# Refining a minibinder against ribosome hibernation promoting factor

The target is bacterial ribosome hibernation promoting factor.

Target sequence: MEVIISAKHMELTPSLKSHVNERMIRLKKYTDHNMNVDVSLVVEKFRNKIHASVKGKGFKINSDAEEPDSMYKAIDLCVDKLETQLRRGKHNPRAKKIDKKTIRTNSIDEDFSDESLMTQD

Starting minibinder: SRLLREIEETARGMTGLPRAVGRARNLEELDRVKERRRRYQARMVELHEEVEAENESTEEIEDAFRRTRYFLNSVNDLIHEADLELRRQQ

Predicted starting complex, target first:
Amino acid sequence: MEVIISAKHMELTPSLKSHVNERMIRLKKYTDHNMNVDVSLVVEKFRNKIHASVKGKGFKINSDAEEPDSMYKAIDLCVDKLETQLRRGKHNPRAKKIDKKTIRTNSIDEDFSDESLMTQD
Amino acid sequence: SRLLREIEETARGMTGLPRAVGRARNLEELDRVKERRRRYQARMVELHEEVEAENESTEEIEDAFRRTRYFLNSVNDLIHEADLELRRQQ
Repeated sequence: MEVIISAKHMELTPSLKSHVNERMIRLKKYTDHNMNVDVSLVVEKFRNKIHASVKGKGFKINSDAEEPDSMYKAIDLCVDKLETQLRRGKHNPRAKKIDKKTIRTNSIDEDFSDESLMTQD
Repeated sequence: SRLLREIEETARGMTGLPRAVGRARNLEELDRVKERRRRYQARMVELHEEVEAENESTEEIEDAFRRTRYFLNSVNDLIHEADLELRRQQ
């Protein structure tokens, strides 16, 4: 697992790096393959924001989170959302997954880079 | 200006937070420091929104916001490390 972290409008301290790395290790239990994790930490208008992108063999997932109290809490929430996405993919019954609507969702498709403008919060 | 005074007063009110983190003897005392920080953070969000709504941003106001933002984040690092240490002692 490789984790790349960037920060804007804040200092990326050893404490923050350690917390991100420790939480992202939790994602390993849902895949047998290595993962690339890109994390962006931003403070905007006194709000703590995180975006994380996780790419592994056969999948790419993203999560956003915002917490007013603490960037550490935003990190925790972001990882929880990533874990939920991985758990659903790992434990989801196959009987219901033969659905083509994934073009508008995020799951398997990669290389769609340009239309990710529908974020909010 | 009035908004700059309020920003500076709020910033002065939070200067004791690092010492309060260092004095916390247990998780309950640390939680009270976390609550104090949360109130200052929320106040700064309100002030930032008011500056935007009244279109009163100046270089001095932006500097005050920047210094306060970095200060509050540094307090969060102190709180996080204190939380880890107190949990390790239990």

The structures and binding effects described here, however plausible, are computed predictions rather than measurements.

## 1. E52R and F65W

In the starting design, our first incumbent, binder E52 on helix 2 forms a salt bridge with target K45, and binder F65 on helix 3 rests against target F46. Introducing E52R and F65W lowers the predicted affinity, so neither is kept.

R52 finds no stable partner, and W65 only grazes target F46. Binder V45 gains contact with that ring, but binder Q41 and H48 lose their contacts with it, and binder E49 loses its salt bridge to target R47. Charge reversal beside a lysine and an oversized ring could both contribute.

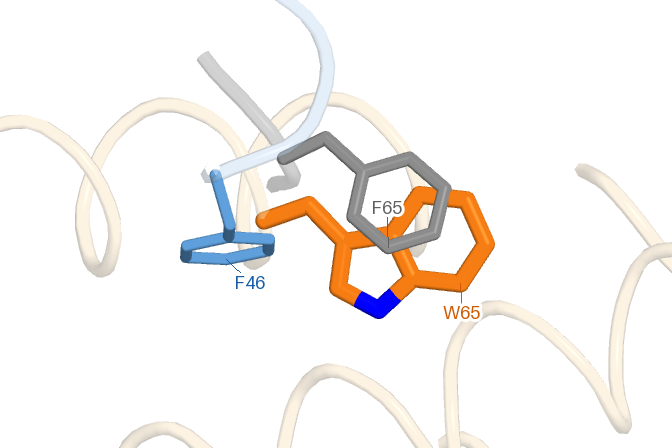
F65W beside target F46, with the old side chain in gray, the new one in orange and target residues in blue, as in all the close-ups. Each close-up shows one of several predicted models, with close polar atoms joined by dashes; only those that persist from model to model count as bonds in the text.

## 2. A11G and T68I

Binder A11, on helix 1, has no lasting contact with the target, while binder T68, on helix 3, lies against target F46. Together, A11G and T68I favor binding in the prediction, and this design becomes the incumbent.

G11 stays out of the interface, and I68 still meets target F46. Exchanging a polar threonine for a hydrophobic isoleucine plausibly suits the aromatic ring, though the two changes are not tested apart.

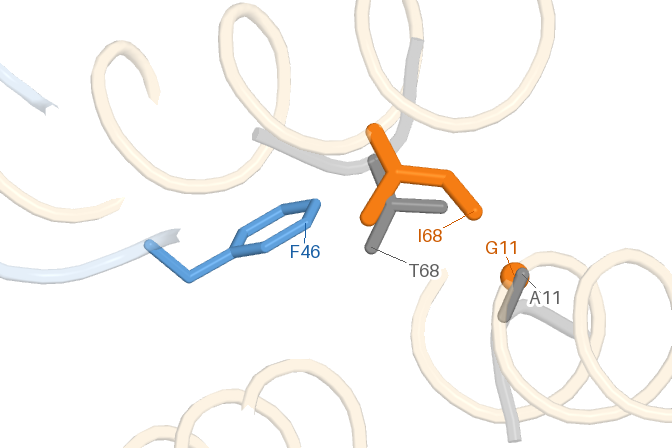
The design carrying T68I and A11G, shown near target F46.

## 3. L72R

Binder L72, one turn further along helix 3, also sits against target F46. The binding outlook for L72R is likely negative, and leucine stays.

R72 hydrogen-bonds to target N48 and the backbone of target F46, but the leucine's packing is gone, as is the bond from binder R37 to the backbone of target D69. New polar bonds apparently do not repay these losses.

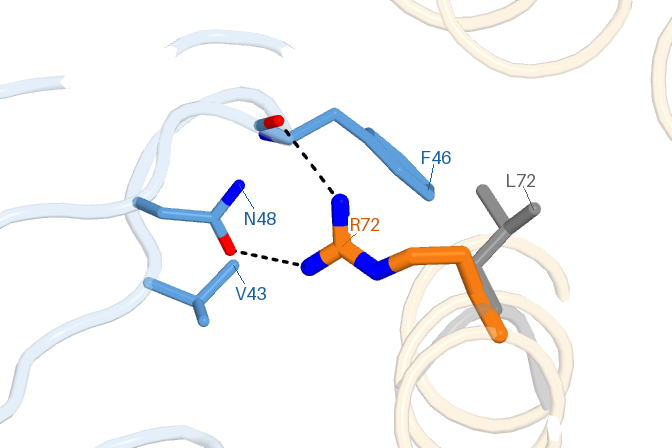
L72R with target V43, F46 and N48.

## 4. N76K

On helix 3, binder N76 hydrogen-bonds to the backbone of target D69 and touches target S70. In silico, the N76K variant's affinity falls far below the incumbent's, and the change is dropped.

The complex cannot be modelled with confidence, so no new contacts can be described. A long, charged lysine may not fit where a compact amide approaches the target loop.

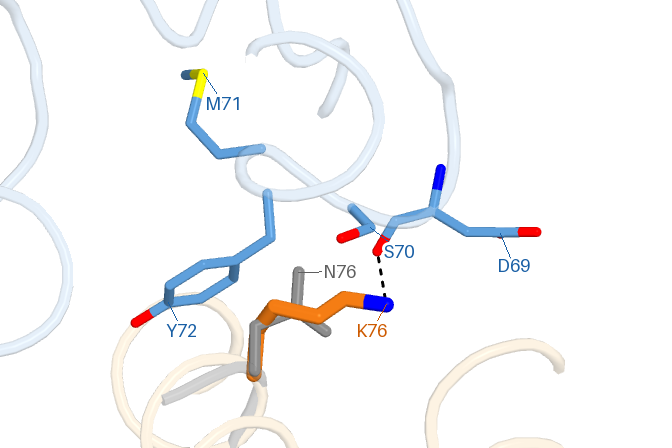
N76K with target D69, S70, M71 and Y72.

## 5. R38Q

In the incumbent, binder R38 on helix 2 lies against target D69 and forms a salt bridge with it, while also sitting near the like charge of target K73. Introducing R38Q reduces the predicted affinity, so arginine remains.

Q38 still touches target D69 and hydrogen-bonds to it. The charge pair seems to be worth more than relief from the nearby lysine.

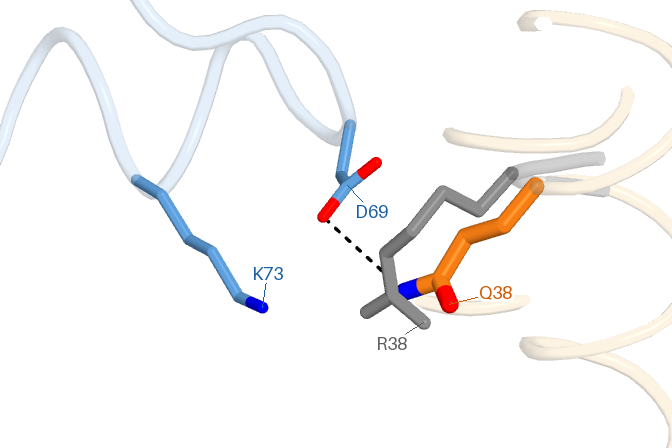
R38Q with target D69 and K73.

## 6. H48S

Binder H48, on helix 2, contacts target K45 and F46. H48S has a roughly neutral influence on predicted binding, and the incumbent stands.

The much smaller serine still reaches both target residues, which suggests that the histidine ring is not essential here.

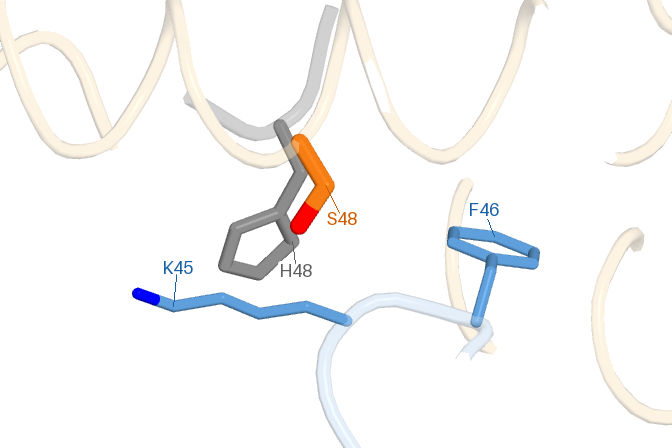
H48S with target K45 and F46.

## 7. N73Q

Binder N73, on helix 3, only brushes target H9, M10, V43 and N48. The binding outlook for N73Q is likely positive, and this design is the new incumbent.

Q73 settles against target M10 and E11 and hydrogen-bonds to the E11 backbone. One extra methylene probably carries the same amide group far enough to engage this loop.

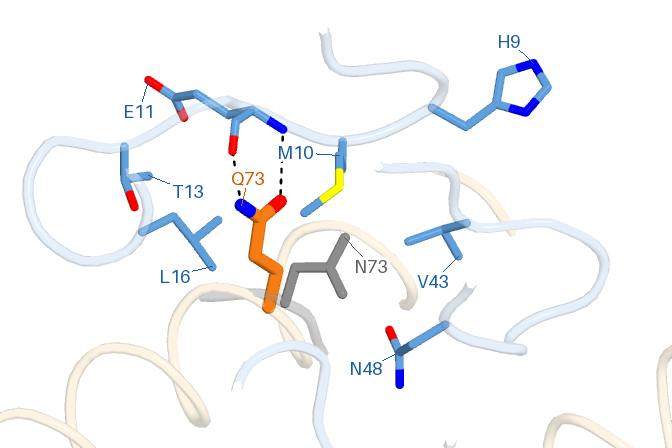
N73Q among target residues including H9, M10, E11, V43 and N48.

## 8. Q73H

Q73H replaces the binder glutamine that now touches target M10 and E11 and bonds to the E11 backbone. In silico, the variant's affinity declines sharply relative to the incumbent, so glutamine is retained.

H73 keeps the backbone bond and the M10 contact, but packs against target L16 instead of E11. The contacts alone do not explain so large a drop, though a rigid ring may fit less well than a flexible amide.

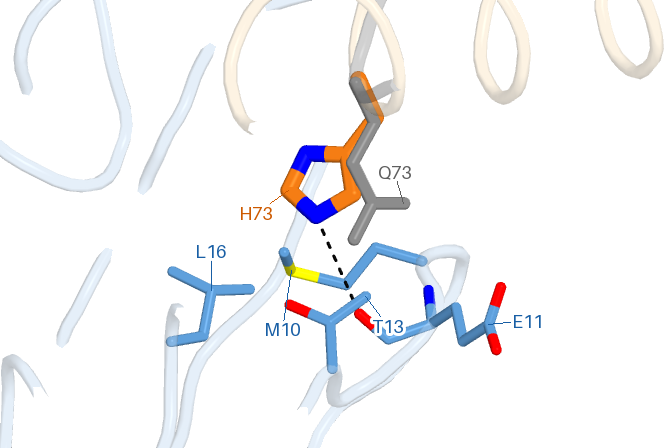
Q73H with target M10, E11, T13 and L16.

## 9. M44W and H48Y

On helix 2, binder M44 touches target F46, and binder H48 touches target K45 and F46. Introducing M44W and H48Y greatly lowers the predicted affinity, and both are discarded.

Each new ring contacts target K45 and F46. Binder D77 gains contact with target S15, and binder H80 a hydrogen bond to target H19. However, binder Q41 loses its bonds to the backbones of target F46 and P68, along with its packing on P68. The added bulk may push helix 2 out of place.

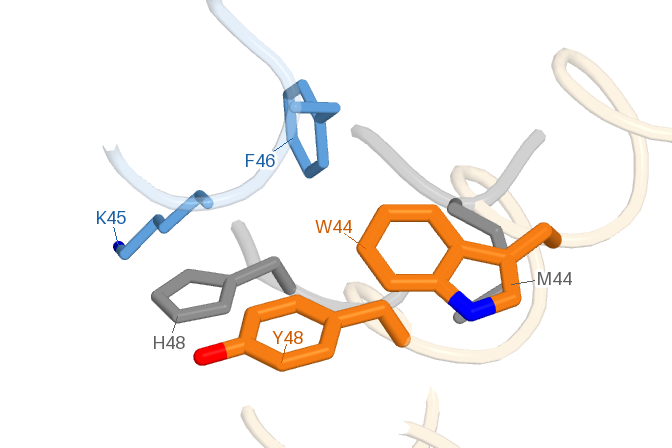
H48Y and M44W with target K45 and F46.

## 10. D77V and H80Q

Further along helix 3, binder D77 hydrogen-bonds to target T13 and Y72, and binder H80 rests on target H19 and Y72. D77V with H80Q disfavors binding in the model, and the incumbent is unchanged.

Valine's side chain cannot hydrogen-bond, and it only skims target T13, S15 and Y72. Q80 keeps contact with target Y72 but not H19, and binder E81 loses its bond to target S15. The pair appears to loosen this polar patch.

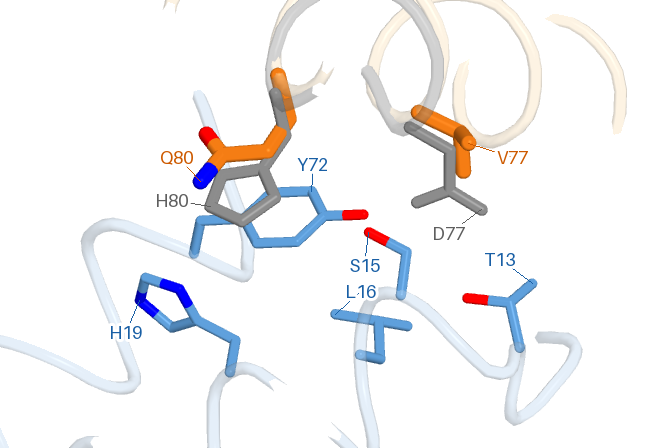
D77V and H80Q with target T13, S15, L16, H19 and Y72.

## 11. E49Y and E52Q

Binder E49 and E52, on helix 2, form salt bridges with target R47 and K45, respectively. The binding outlook for E49Y with E52Q is likely strongly negative, and both glutamates stay.

Y49 makes no lasting contact, and Q52 hardly reaches target K45. Removing the acids that face this basic stretch is the probable cause, although the share of each is unknown.

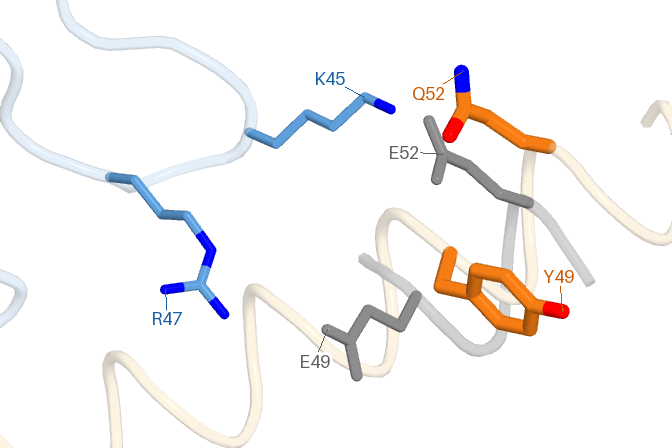
E52Q and E49Y with target K45 and R47.

## 12. F65D

Binder F65 meets target F46, placing one aromatic side chain against another. In silico, the F65D variant's affinity declines relative to the incumbent, and the change is set aside.

D65 still touches target F46, but a small, charged carboxylate is presumably a poorer partner for a nonpolar ring.

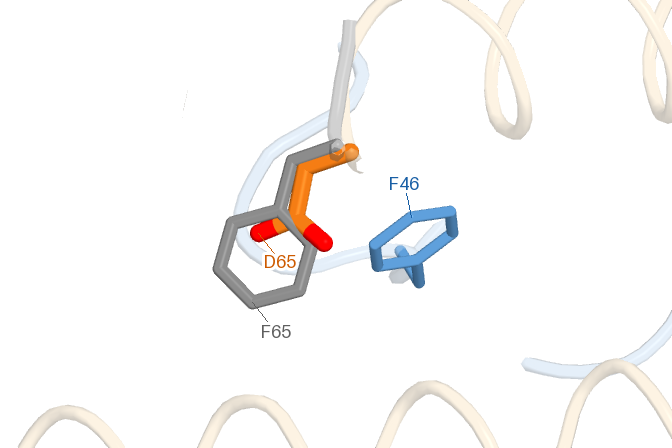
F65D beside target F46.

## 13. Q73R

Q73R puts a longer, positive side chain where binder Q73 engages target M10 and E11. Introducing it lowers the predicted affinity by a wide margin, so Q73 remains.

No reliable binding arrangement emerges. The acidic target E11 might look like a partner for arginine, but glutamine's hydrogen bond is to its backbone, and arginine may be too long for that site.

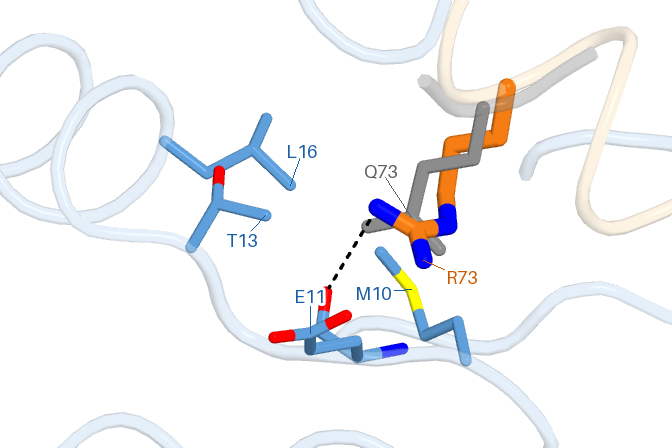
Q73R with target M10, E11, T13 and L16.

## 14. H48Y and Y70D

Binder H48 contacts target K45 and F46, while binder Y70, on helix 3, lies against target M10 and E11. Together, H48Y and Y70D have little influence on predicted binding, and neither is carried forward.

Y48 keeps the histidine's partners, whereas D70 has no stable contact. Both positions may be tolerant, unless opposing effects cancel. This hints that M44W, alone or through crowding with Y48, is the larger problem in design 9.

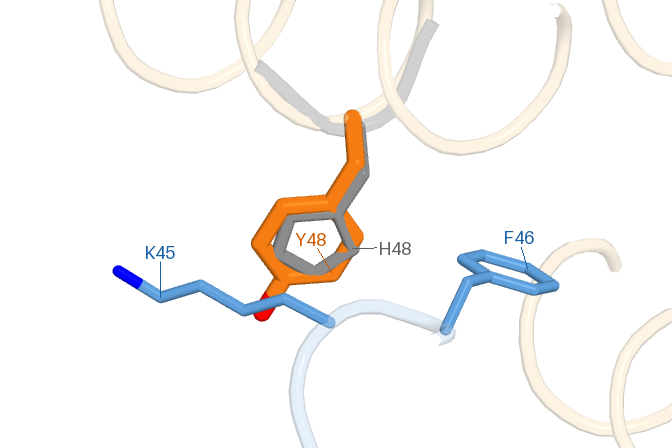
H48Y with target K45 and F46.

## 15. H48Y and R69W

Here H48Y, beside target K45 and F46, is paired with R69W on helix 3. Binder R69 hydrogen-bonds to the backbone of target H9 and lies against target H9, V43 and F46. The binding outlook for the pair is likely very unfavorable, and the incumbent holds.

Y48 keeps its partners, and W69 keeps all but target V43. Binder Q41 and E52 lose their packing on target P68 and K45, respectively. Since design 14 tolerates H48Y, suspicion falls on the rigid tryptophan, though it is not tested alone.

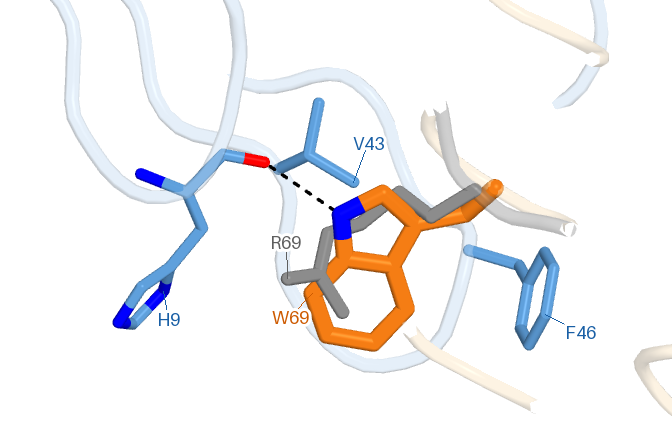
R69W with target H9, V43 and F46.

## 16. H48D and H80Y

Binder H48 touches target K45 and F46, and binder H80 touches target H19 and Y72. In silico, affinity with H48D and H80Y drops far below the incumbent's, and both histidines stay.

D48 gains a salt bridge to target K45 but leaves F46. Y80 adds contact with target S15 and a hydrogen bond to target H19. Meanwhile, binder V45 loses target F46, binder E52 no longer packs against target K45, and binder R69 loses its bond to the target H9 backbone. These scattered losses seem to outweigh the local gains.

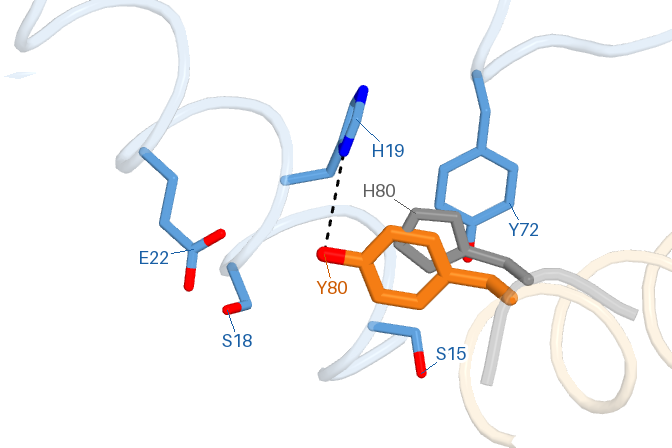
H80Y with target S15, S18, H19, E22 and Y72.

## 17. F65E and Q73A

Binder F65 rests on target F46, and binder Q73 engages target M10 and E11. Introducing F65E and Q73A cuts the predicted affinity steeply, so neither is adopted.

E65 still touches target F46, echoing the acid in design 12, while A73 makes no stable contact. Placing charge against the ring and losing the bond to the target E11 backbone probably both contribute.

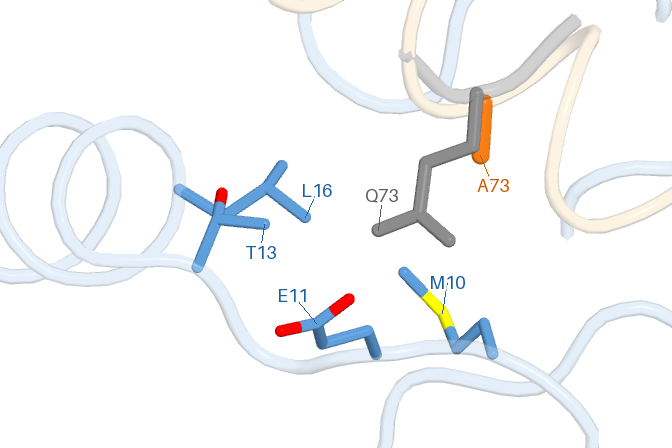
Q73A with target M10, E11, T13 and L16.

## 18. D77L and H80D

Binder D77 bonds to target T13 and Y72, next to binder H80 on target H19 and Y72. D77L with H80D strongly disfavors binding in the prediction, and the incumbent is kept.

L77 only grazes target S15 and Y72, and D80 retains only Y72. Binder E81 again loses its bond to target S15, and binder R69 no longer packs against target F46. As in design 10, a hydrophobic residue at binder position 77 and loss of the histidine coincide, so their effects cannot be separated.

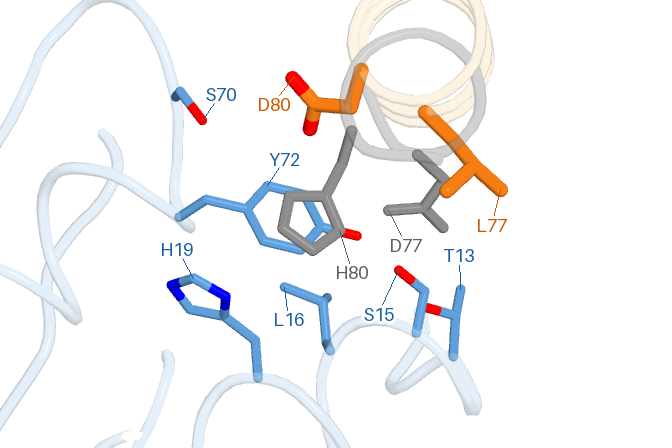
D77L and H80D among target residues including T13, S15, H19 and Y72.

## 19. Q73Y

Q73Y places a large aromatic ring where binder Q73 meets target M10 and E11. Its binding outlook is likely strongly negative, and glutamine stays.

Y73 touches only target M10 and loses the bond to the E11 backbone. Taken with the other variants here, this suggests a site that needs the right reach and shape as well as a hydrogen bond.

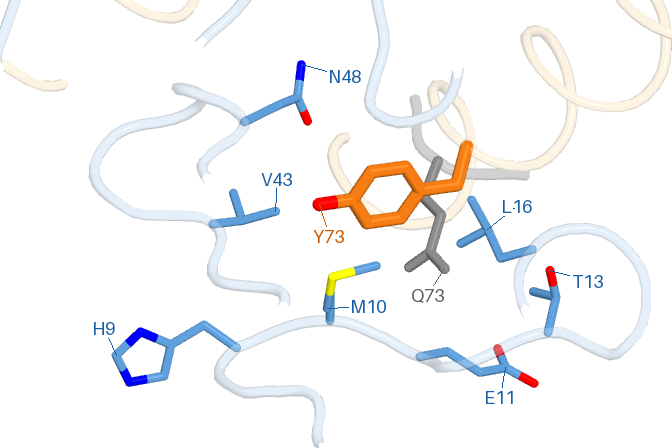
Q73Y among target residues including H9, M10, E11, T13 and L16.

## What this target wants from a binder

The best design overall is design 7, which carries A11G, T68I and N73Q. It is predicted to bind far better than the start, with a confidently modelled interface.

Final sequence: SRLLREIEETGRGMTGLPRAVGRARNLEELDRVKERRRRYQARMVELHEEVEAENESTEEIEDAFRRIRYFLQSVNDLIHEADLELRRQQ

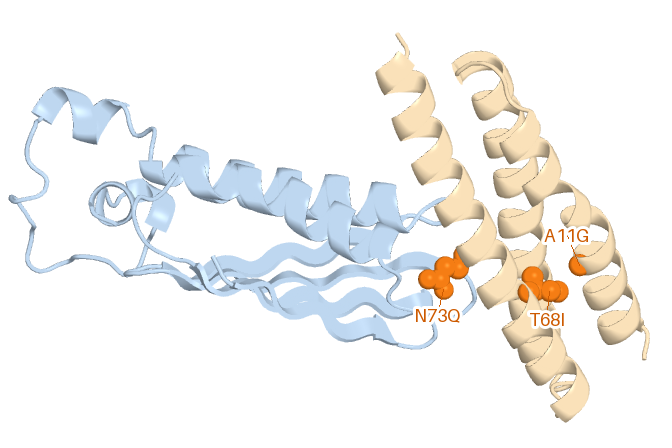
The final complex, with the target in pale blue, the binder in pale orange and side chains that differ from the start as orange spheres.

The predictions favor a largely hydrophobic cradle for target F46, built from binder M44, V45, F65, I68 and L72, with R69 alongside and Q41 bonding to the target backbone. At binder position 73 they favor glutamine, which reaches the backbone of target E11 and outperforms asparagine, histidine, arginine and tyrosine.

Around that core, they favor complementary charges: binder E49 and E52 facing target R47 and K45, and binder R38 facing target D69. They also favor keeping the compact N76 by target S70, and the polar D77, H80 and E81 against target T13, S15, H19 and Y72. Binder position 48, and perhaps 70, appears more forgiving.

The models argue against charged replacements at binder positions 65, 72 and 76, and against removing the salt bridges. Designs with tryptophan near target F46 or a hydrophobic residue at binder position 77 also fare worse, though always alongside another change. A new hydrogen bond or salt bridge is no guarantee of better predicted binding when established contacts are lost to make it.